# Designing a Minibinder Against a Single-Stranded DNA-Binding Protein

The target was the single-stranded DNA-binding protein of Kurthia sibirica, or possibly one domain of it. Such proteins coat exposed single-stranded DNA in cells. The binder was a 63-residue, three-helix minibinder.

Target sequence: MTNFNNNAQFIGRLARQPLVKAHKPNAQGVVTSATVLLTVAVKDTHQSTQADGTKGYGSQFVSVNAFVKDNNLLNRYKTFGTGDLVRVEAHIESNTHNGTHYQNIVVDAVVPLETKDIRDTRKANRSTQEKTTVANTGGLQF

Starting binder sequence: MDAEEIFFELLDEMYFIFETNDLTTEEKFEEIEEMIDKMESISPSKASMLVSQYFIFKREFED

This is the structural model for those sequences.
Amino acid sequence: MTNFNNNAQFIGRLARQPLVKAHKPNAQGVVTSATVLLTVAVKDTHQSTQADGTKGYGSQFVSVNAFVKDNNLLNRYKTFGTGDLVRVEAHIESNTHNGTHYQNIVVDAVVPLETKDIRDTRKANRSTQEKTTVANTGGLQF
Amino acid sequence: MDAEEIFFELLDEMYFIFETNDLTTEEKFEEIEEMIDKMESISPSKASMLVSQYFIFKREFED
Repeated sequence: MTNFNNNAQFIGRLARQPLVKAHKPNAQGVVTSATVLLTVAVKDTHQSTQADGTKGYGSQFVSVNAFVKDNNLLNRYKTFGTGDLVRVEAHIESNTHNGTHYQNIVVDAVVPLETKDIRDTRKANRSTQEKTTVANTGGLQF
Repeated sequence: MDAEEIFFELLDEMYFIFETNDLTTEEKFEEIEEMIDKMESISPSKASMLVSQYFIFKREFED
């Protein structure tokens, strides 16, 4: 249920593949939850001078946390890729402990704003491009 | 001690480990993963918040 007193939305393109960590299995050996971190590049509304001397819009990189208990939803997150256009609905959880302030942007929903065909084409093109450039061997899984 | 108190103690310790100059990057990751494992056994939902901070922390060493 959306709390309209604490509700935020971000529209932008994923800066990288969502990062996923499955939590420890329960007593029956079944994994029942996972954490997903998404990073969304949200364009600024003001122009600035870019490195090449032209005017353009910069981006704010917003990291958002999803705690996922539904395997179908988790599989949907795993289909997202770099460059996908999404709308994130979130809320802010704030805490103060021992004089330190903690804030987290917690996902309530992520809505893809492009068709599956567009997203699949982008993913296919990225795989081809990765084969023709010096590979980044950092161990990330996509 | 309840899950919330344990969570905040681990979160404080994670930030300290992240910022210290006394550990190598590998040592930092090992310590933080142990904290996450501990929190996952207590409360997966609270552990999710530690995991998110850990992902953000790791990203700083990839650039």

## The site and the starting design

Both the structures and the binding outcomes described here were computed from models, not measured, so every effect is a prediction.

The site was mostly strand surface. It had an apolar stretch (Leu19, Leu37, Phe67), a polar and aromatic region (Asn65, Asn95, His97, Asn104, Tyr102), and a basic edge (Arg16, Lys21, His23, Lys24).

In the starting model, the binder's helix 1 placed Phe8 on target Asn95 and His97, and Leu11 on target Tyr102. Helix 2 set Glu40 against the basic edge. Helix 3 crossed the middle, with Ser48 at Thr35, Asn65 and Phe67, and Phe55 over Leu19, Lys21 and Leu37. Each variant below was compared with the incumbent, the best design so far.

## I36V and S52I

This variant carried two substitutions. Ile36, in helix 2, made only slight contact with target Lys21. Ser52, in helix 3, hydrogen-bonded to and packed against target Asn65.

The pair was predicted to be damaging, and the incumbent stayed. The variant's pose could not be modelled with confidence, so its new contacts are unknown. One plausible reason is that Ile52 cannot hydrogen-bond to Asn65 through its side chain, but the two effects were not separated.

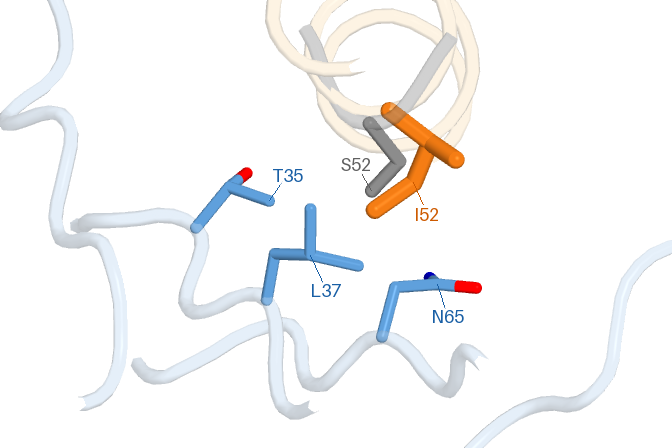
Close-up of S52I, with the old side chain gray, the new one orange, and target residues Thr35, Leu37 and Asn65 blue. The close-ups each come from a single predicted structure, whose polar contacts are dashed; some don't hold up in repeat predictions, and the text doesn't count them.

## E40L, V51I and R59M

Glu40 formed a salt bridge with target Lys21 and also engaged His23 and Lys24. Val51 packed against Lys21 and Thr35. Arg59 hydrogen-bonded to Thr39 and Ser63, but sat close to Arg16, a like charge.

The triple variant was a poorer predicted binder than the incumbent, which was kept. No reliable pose emerged. Losing Glu40's negative charge beside a basic edge may have contributed, though three changes arrived together.

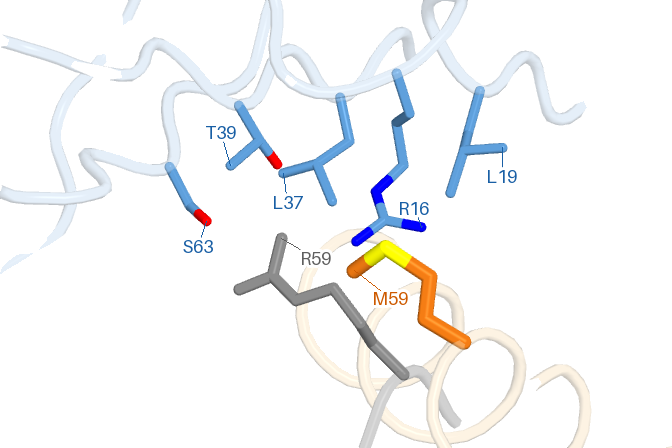
Close-up of R59M, showing target residues Arg16, Leu19, Leu37, Thr39 and Ser63.

## E40L, P44M and V51T

Here Glu40 and Val51 changed again, with the contacts just described. The third substitution was at Pro44, in helix 3, which packed against target Phe67.

Predicted affinity decreased, and the incumbent held its place. The model gave no trustworthy view of the new side chains. Lost charge at position 40 is again a candidate reason, but the blame cannot be divided among the three.

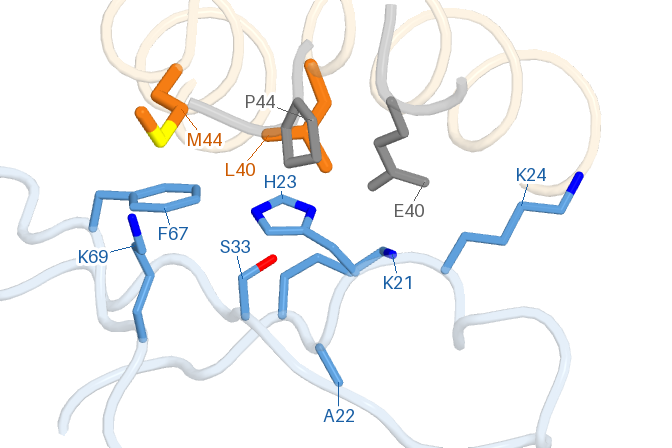
Close-up of E40L and P44M, showing target residues Lys21, Ala22, His23, Lys24, Ser33, Phe67 and Lys69.

## D12N

Asp12, in helix 1, hydrogen-bonded to target His97, Asn98 and Tyr102. Asn is nearly the same size but carries no charge.

This single substitution was expected to reduce affinity, so the incumbent remained. The new contacts could not be read confidently. Since size barely changed, the lost negative charge is the likeliest difference to matter.

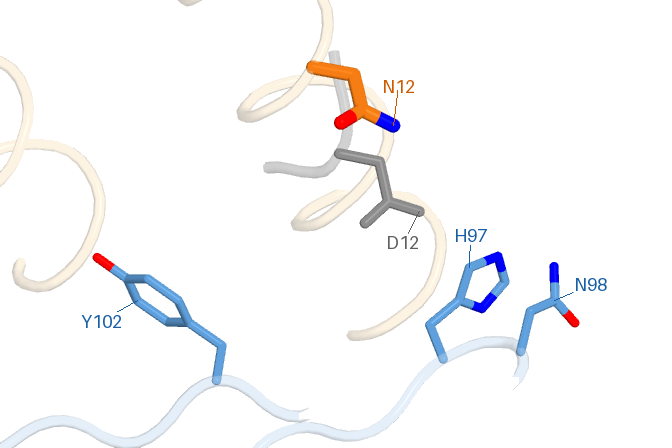
Close-up of D12N, showing target residues His97, Asn98 and Tyr102.

## L11I

Leu11, one helical turn before Arg or Tyr at position 15 would sit, packed against target Tyr102 from helix 1. The substitution kept an apolar side chain of equal size but moved its branch point.

The modelled interface deteriorated, and the incumbent was retained. The pose was too uncertain to show what Ile11 touched. With size and polarity matched, side-chain shape is the probable cause.

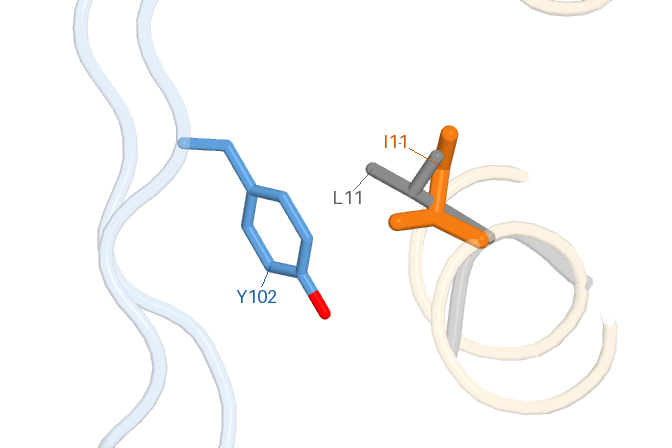
Close-up of L11I, with the variant laid onto the earlier design's pose and target residue Tyr102 shown.

## E4K

Glu4 lay near the start of helix 1 and had no steady contact with the target. Lys reversed its charge.

The variant was predicted to be damaging, and the incumbent stayed. No dependable pose was available for Lys4. The contacts do not explain this result, because the old side chain had none to lose.

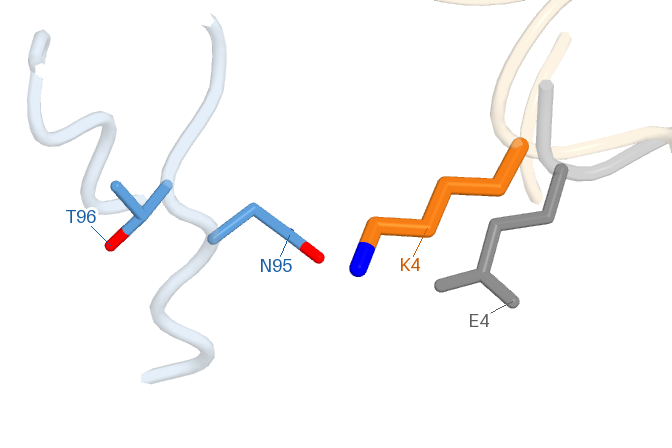
Close-up of E4K, showing target residues Asn95 and Thr96.

## S48F and M49H

These neighbours sat in helix 3. Ser48 hydrogen-bonded to target Thr35 and Asn65, packed against Thr35 and Phe67, and made a further hydrogen bond to Asn65 through its backbone. Met49 packed against Asn104.

The pair was predicted to be tolerated, with affinity about level, and the incumbent was kept. The variant's placement was uncertain, so the contacts cannot say whether both changes were neutral or whether one offset the other.

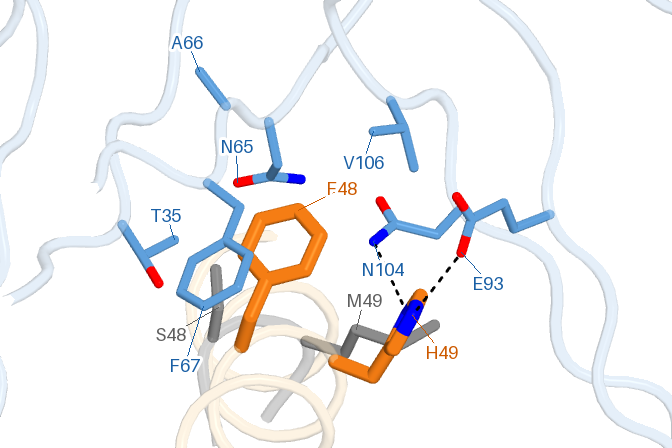
Close-up of S48F and M49H, showing target residues Thr35, Asn65, Ala66, Phe67, Glu93, Asn104 and Val106.

## F8M and E62Q

Phe8 packed against target Asn95 and His97 from helix 1. Glu62, near the end of helix 3, had no steady target contact.

Predicted affinity was essentially unchanged, leaving the incumbent in place. The new pose was not clear enough to interpret. Met is also large and apolar, which may be why the swap was bearable in this pair.

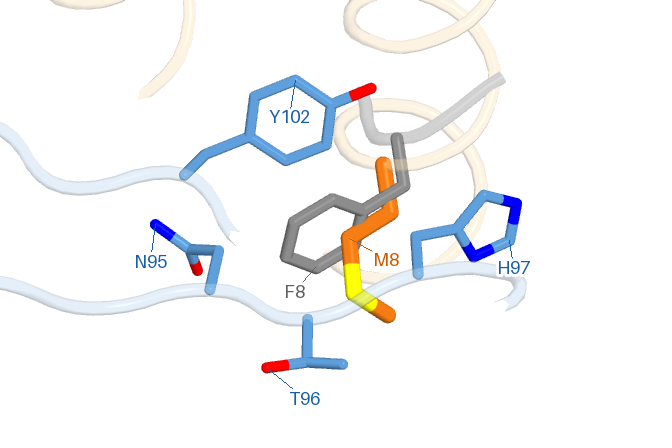
Close-up of F8M, showing target residues Asn95, Thr96, His97 and Tyr102.

## D2S, P44E and R59M

Asp2 lay in the loop before helix 1, without steady target contact. Pro44 packed against target Phe67. Arg59 hydrogen-bonded to Thr39 and Ser63 beside the like-charged Arg16.

This variant was a better predicted binder and became the incumbent, carrying all three substitutions forward. Ser2 still touched nothing steadily. Glu44 kept the Phe67 contact and added a hydrogen bond to Ser33, while Met59 packed against Arg16, Leu19 and Leu37. Removing a like charge near Arg16 may have helped, although the individual contributions are unresolved. Glu40's salt bridge with Lys21 was absent from the new model.

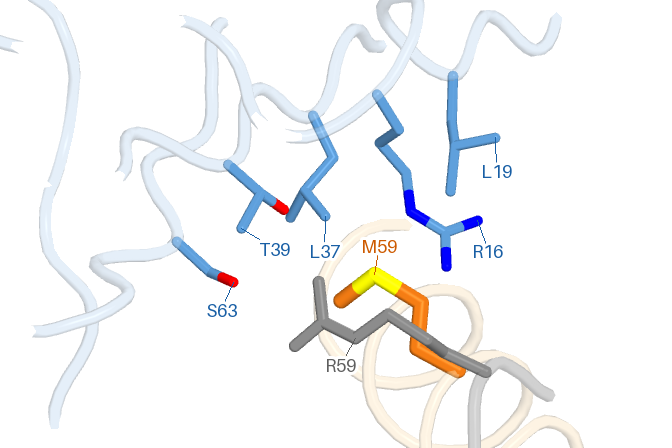
Close-up of R59M, showing target residues Arg16, Leu19, Leu37, Thr39 and Ser63.

## S48D and M59E

In the new incumbent, Ser48 hydrogen-bonded to target Thr35 and packed against Phe67. Met59 packed against Arg16, Leu19 and Leu37. Both substitutions introduced acids.

The modelled interface deteriorated sharply, and the incumbent stayed. No firm pose was obtained. A likely reason is that charged groups suit the apolar surfaces of Phe67, Leu19 and Leu37 poorly, even with Arg16 nearby, but the two acids were not tested apart.

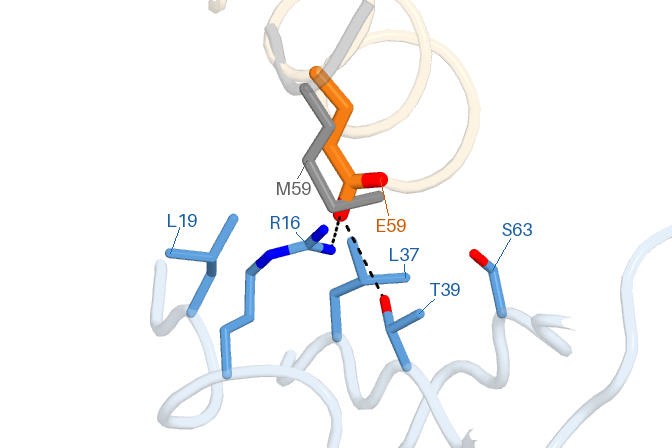
Close-up of M59E, showing target residues Arg16, Leu19, Leu37, Thr39 and Ser63.

## Y15R and S48F

Tyr15, in helix 1, only grazed target Tyr102. Ser48 still bonded to Thr35 and packed against Phe67.

The variant was predicted to be advantageous and became the incumbent with both substitutions. Arg15 made only light contact with Thr100 and Tyr102. Phe48 packed against Thr35, Asn65, Ala66, Phe67 and Val106, a much broader surface than Ser48 had covered. That added apolar and aromatic contact probably contributed, though Arg15 was not isolated.

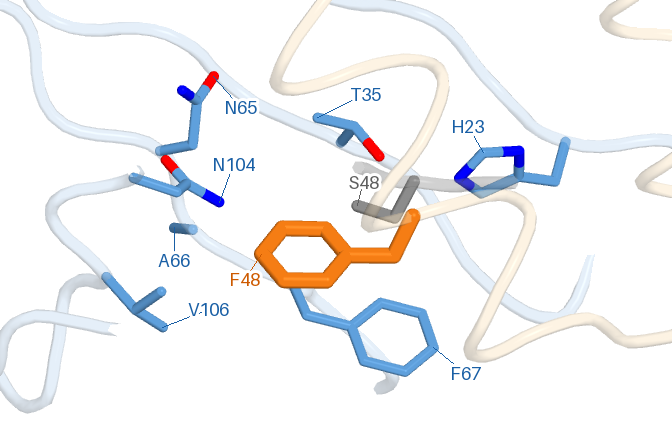
Close-up of S48F, showing target residues His23, Thr35, Asn65, Ala66, Phe67, Asn104 and Val106.

## M49H

Met49 now made only marginal contact with target Asn95. The substitution returned His to this position, this time alone and beside Phe48.

Predicted affinity increased, and the variant became the incumbent. His49 hydrogen-bonded to Glu93 and Asn104, packed against both of them and Tyr102, and made a backbone hydrogen bond to Tyr102. Its polar, aromatic ring plausibly suits this mixed surface better than Met did. Helix 1 also gained contacts, including Phe7 on Tyr102.

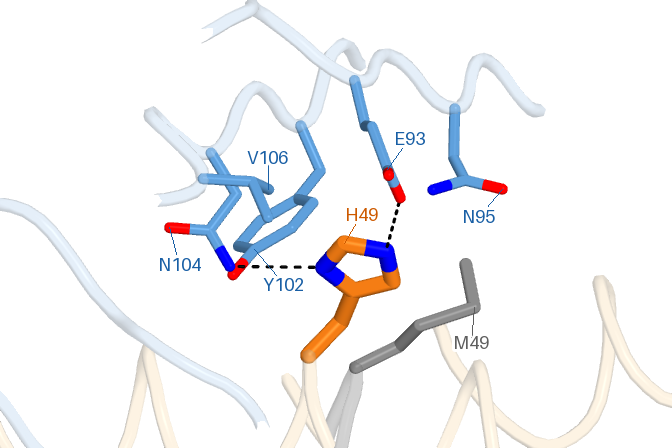
Close-up of M49H, showing target residues Glu93, Asn95, Tyr102, Asn104 and Val106.

## K46H

Lys46, in helix 3, lightly touched target Asn95. His is shorter and mostly uncharged near neutral pH.

The change was predicted to be tolerated, with no meaningful gain, so the incumbent was kept. His46 made no steady target contact. Nearby, Glu44 gained a hydrogen bond to Ser33 but lost its salt bridge with Lys69. Little was at stake at position 46 itself, which fits the neutral result.

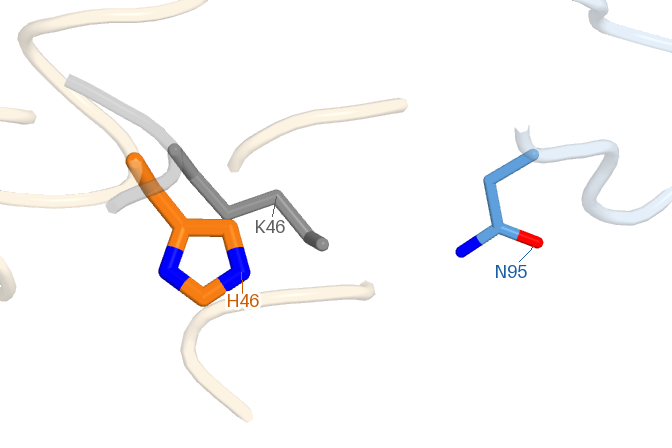
Close-up of K46H, showing target residue Asn95.

## F8W, F48Q and Y54E

Phe8 packed against target Asn95, Thr96, His97, Thr100 and Tyr102. Phe48 covered Thr35, Asn65, Ala66, Phe67 and Val106. Tyr54, in helix 3, packed against Lys21.

Together these substitutions were predicted to be strongly damaging, and the incumbent stayed. The pose was unreliable. Replacing Phe48 with polar Gln probably sacrificed apolar contact, but the contribution of each change remains unknown.

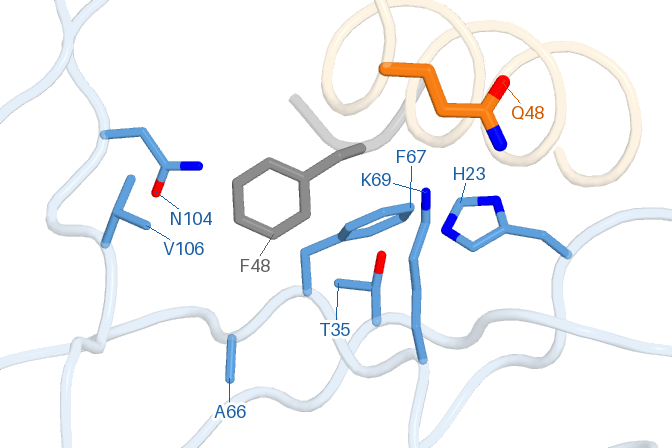
Close-up of F48Q, with the variant laid onto the earlier design's pose and target residues His23, Thr35, Ala66, Phe67, Lys69, Asn104 and Val106 shown.

## F55L

Phe55, in helix 3, packed against target Leu19, Val20, Lys21, Thr35, Val36 and Leu37. Leu is smaller but still apolar.

The variant was a better predicted binder and became the incumbent. Leu55 kept Leu19, Lys21, Thr35 and Leu37 but lost Val20 and Val36. Meanwhile Glu4 packed against His97, Phe7 against Asn95, and Phe8 against His101. The smaller side chain may have allowed a better overall fit, since direct contact at position 55 actually shrank.

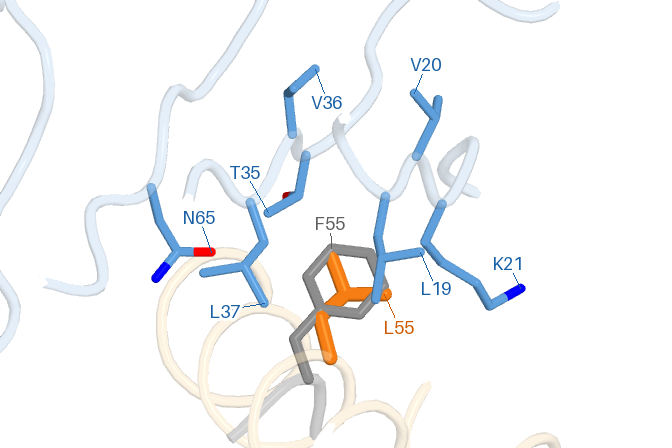
Close-up of F55L, showing target residues Leu19, Val20, Lys21, Thr35, Val36, Leu37 and Asn65.

## V51I

Val51 packed against target Lys21, His23 and Thr35. Ile, tried earlier in a triple variant, was now tested alone.

Predicted affinity stayed about level, and the incumbent was retained. Ile51 packed against the same three residues, while Glu40 lost its hydrogen bond to His23. The close similarity of Val and Ile likely explains the small effect.

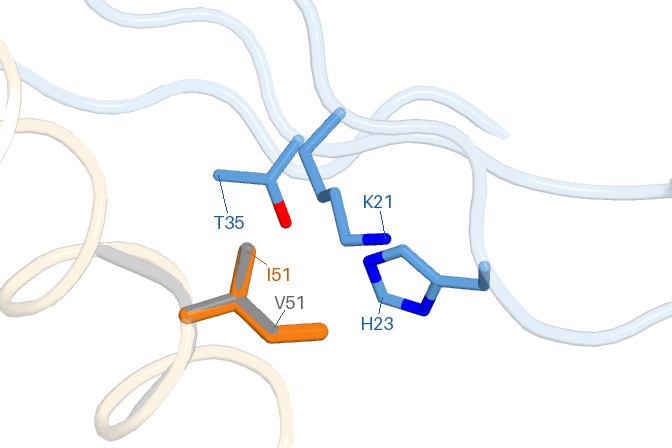
Close-up of V51I, showing target residues Lys21, His23 and Thr35.

## S45R

Ser45, in helix 3, had no steady target contact in this incumbent. Arg brought length and positive charge.

The substitution was predicted to be severely damaging, and the incumbent stayed. Yet Arg45 packed against Phe67 and formed a salt bridge with Glu93, and Asp12 regained hydrogen bonds to His97 and Tyr102. Against this, Glu4 and Glu5 lost His97, and Phe7 lost Tyr102. Perhaps the bulky Arg disturbed the fit of helix 1, at a cost its new contacts did not repay.

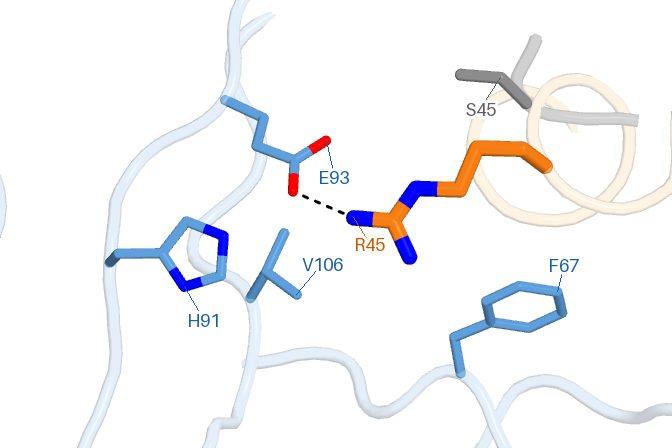
Close-up of S45R, showing target residues Phe67, His91, Glu93 and Val106.

## I56N

Ile56, in helix 3, packed against target Leu37 and Ser63. Asn replaced an apolar side chain with a polar one.

A large loss of affinity was predicted, so the incumbent remained. Asn56 hydrogen-bonded to Asn65 but no longer packed against Leu37 or Ser63. Helix 1 lost the same Glu4, Glu5 and Phe7 contacts as in the S45R variant. Poor polar matching to Leu37 is a reasonable explanation.

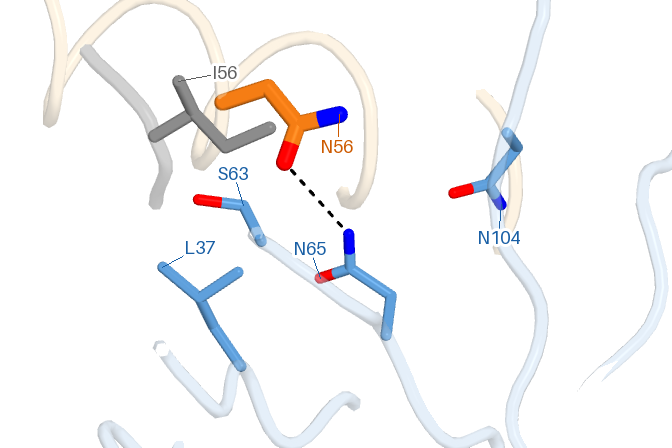
Close-up of I56N, showing target residues Leu37, Ser63, Asn65 and Asn104.

## E40L and A47H

Glu40 hydrogen-bonded to target His23 and to the backbone of Lys24, and packed against Lys24. Ala47, in helix 3, barely reached His23.

The modelled interface deteriorated markedly, and the incumbent was kept. No confident contacts could be assigned to either new side chain. Loss of Glu40's charge and hydrogen bonding is a likely factor, but A47H may also have contributed.

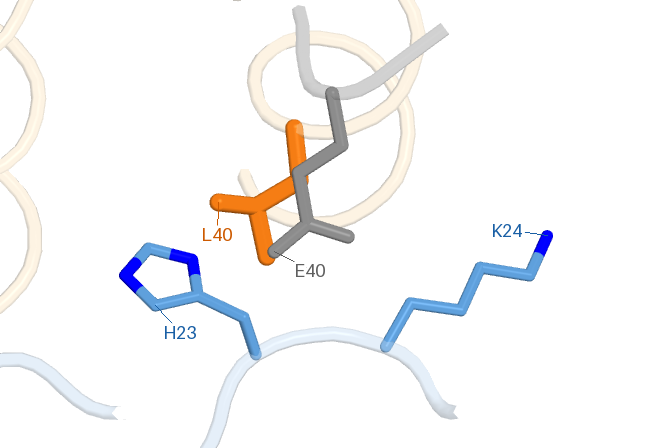
Close-up of E40L, with the variant laid onto the earlier design's pose and target residues His23 and Lys24 shown.

## The best design

The best overall was the incumbent established by F55L. It was predicted to bind far better than the starting design, and its modelled interface was confident. It carried D2S, Y15R, P44E, S48F, M49H, F55L and R59M.

Final binder sequence: MSAEEIFFELLDEMRFIFETNDLTTEEKFEEIEEMIDKMESISESKAFHLVSQYLIFKMEFED

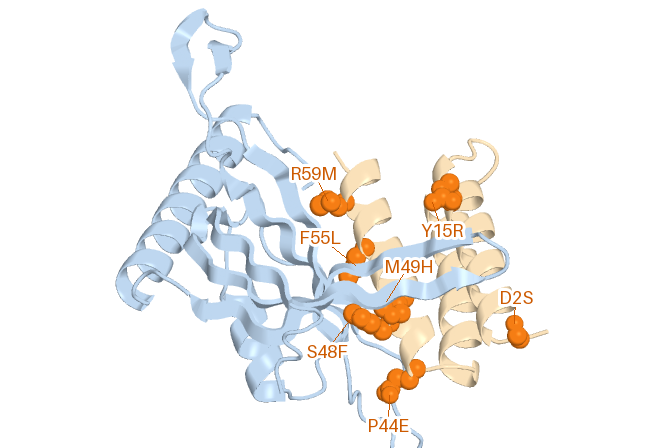
The whole final complex, with the target pale blue, the binder pale orange, and side chains that differ from the start shown as orange spheres.

## What this target wants from a binder

The predictions favor an apolar and aromatic core on helix 3. Phe48 spans Thr35 to Val106 on the target, Leu55 and Ile56 cover the Leu37 region, and Met59 packs beside Arg16 and Leu37. Acids at 48 and 59 together, or Asn at 56, were predicted to be costly. Val51 can become Ile with little change.

At position 49, His suits the mixed patch of Glu93, Tyr102 and Asn104; its clear predicted benefit came with Phe48 already present. Position 45 favors staying small, because Arg looked harmful despite its salt bridge.

On helix 1, the models favor Phe7, Phe8 and Leu11 against Asn95, His97 and Tyr102. Met at 8 was tolerated in a pair, while Ile at 11 was not favored. Keeping acids at 4 and 12 also looked preferable, although the final model no longer showed Asp12's hydrogen bonds.

Along the basic edge, acids are the natural match: Glu33 to Lys21, Glu40 to His23 and Lys24, Glu44 to Lys69, and Asp63 to Arg16. Every variant with Leu40 was predicted to be worse, though never in isolation. The benefits of Glu44, Met59 and Arg15 likewise remain tied to the substitutions that accompanied them.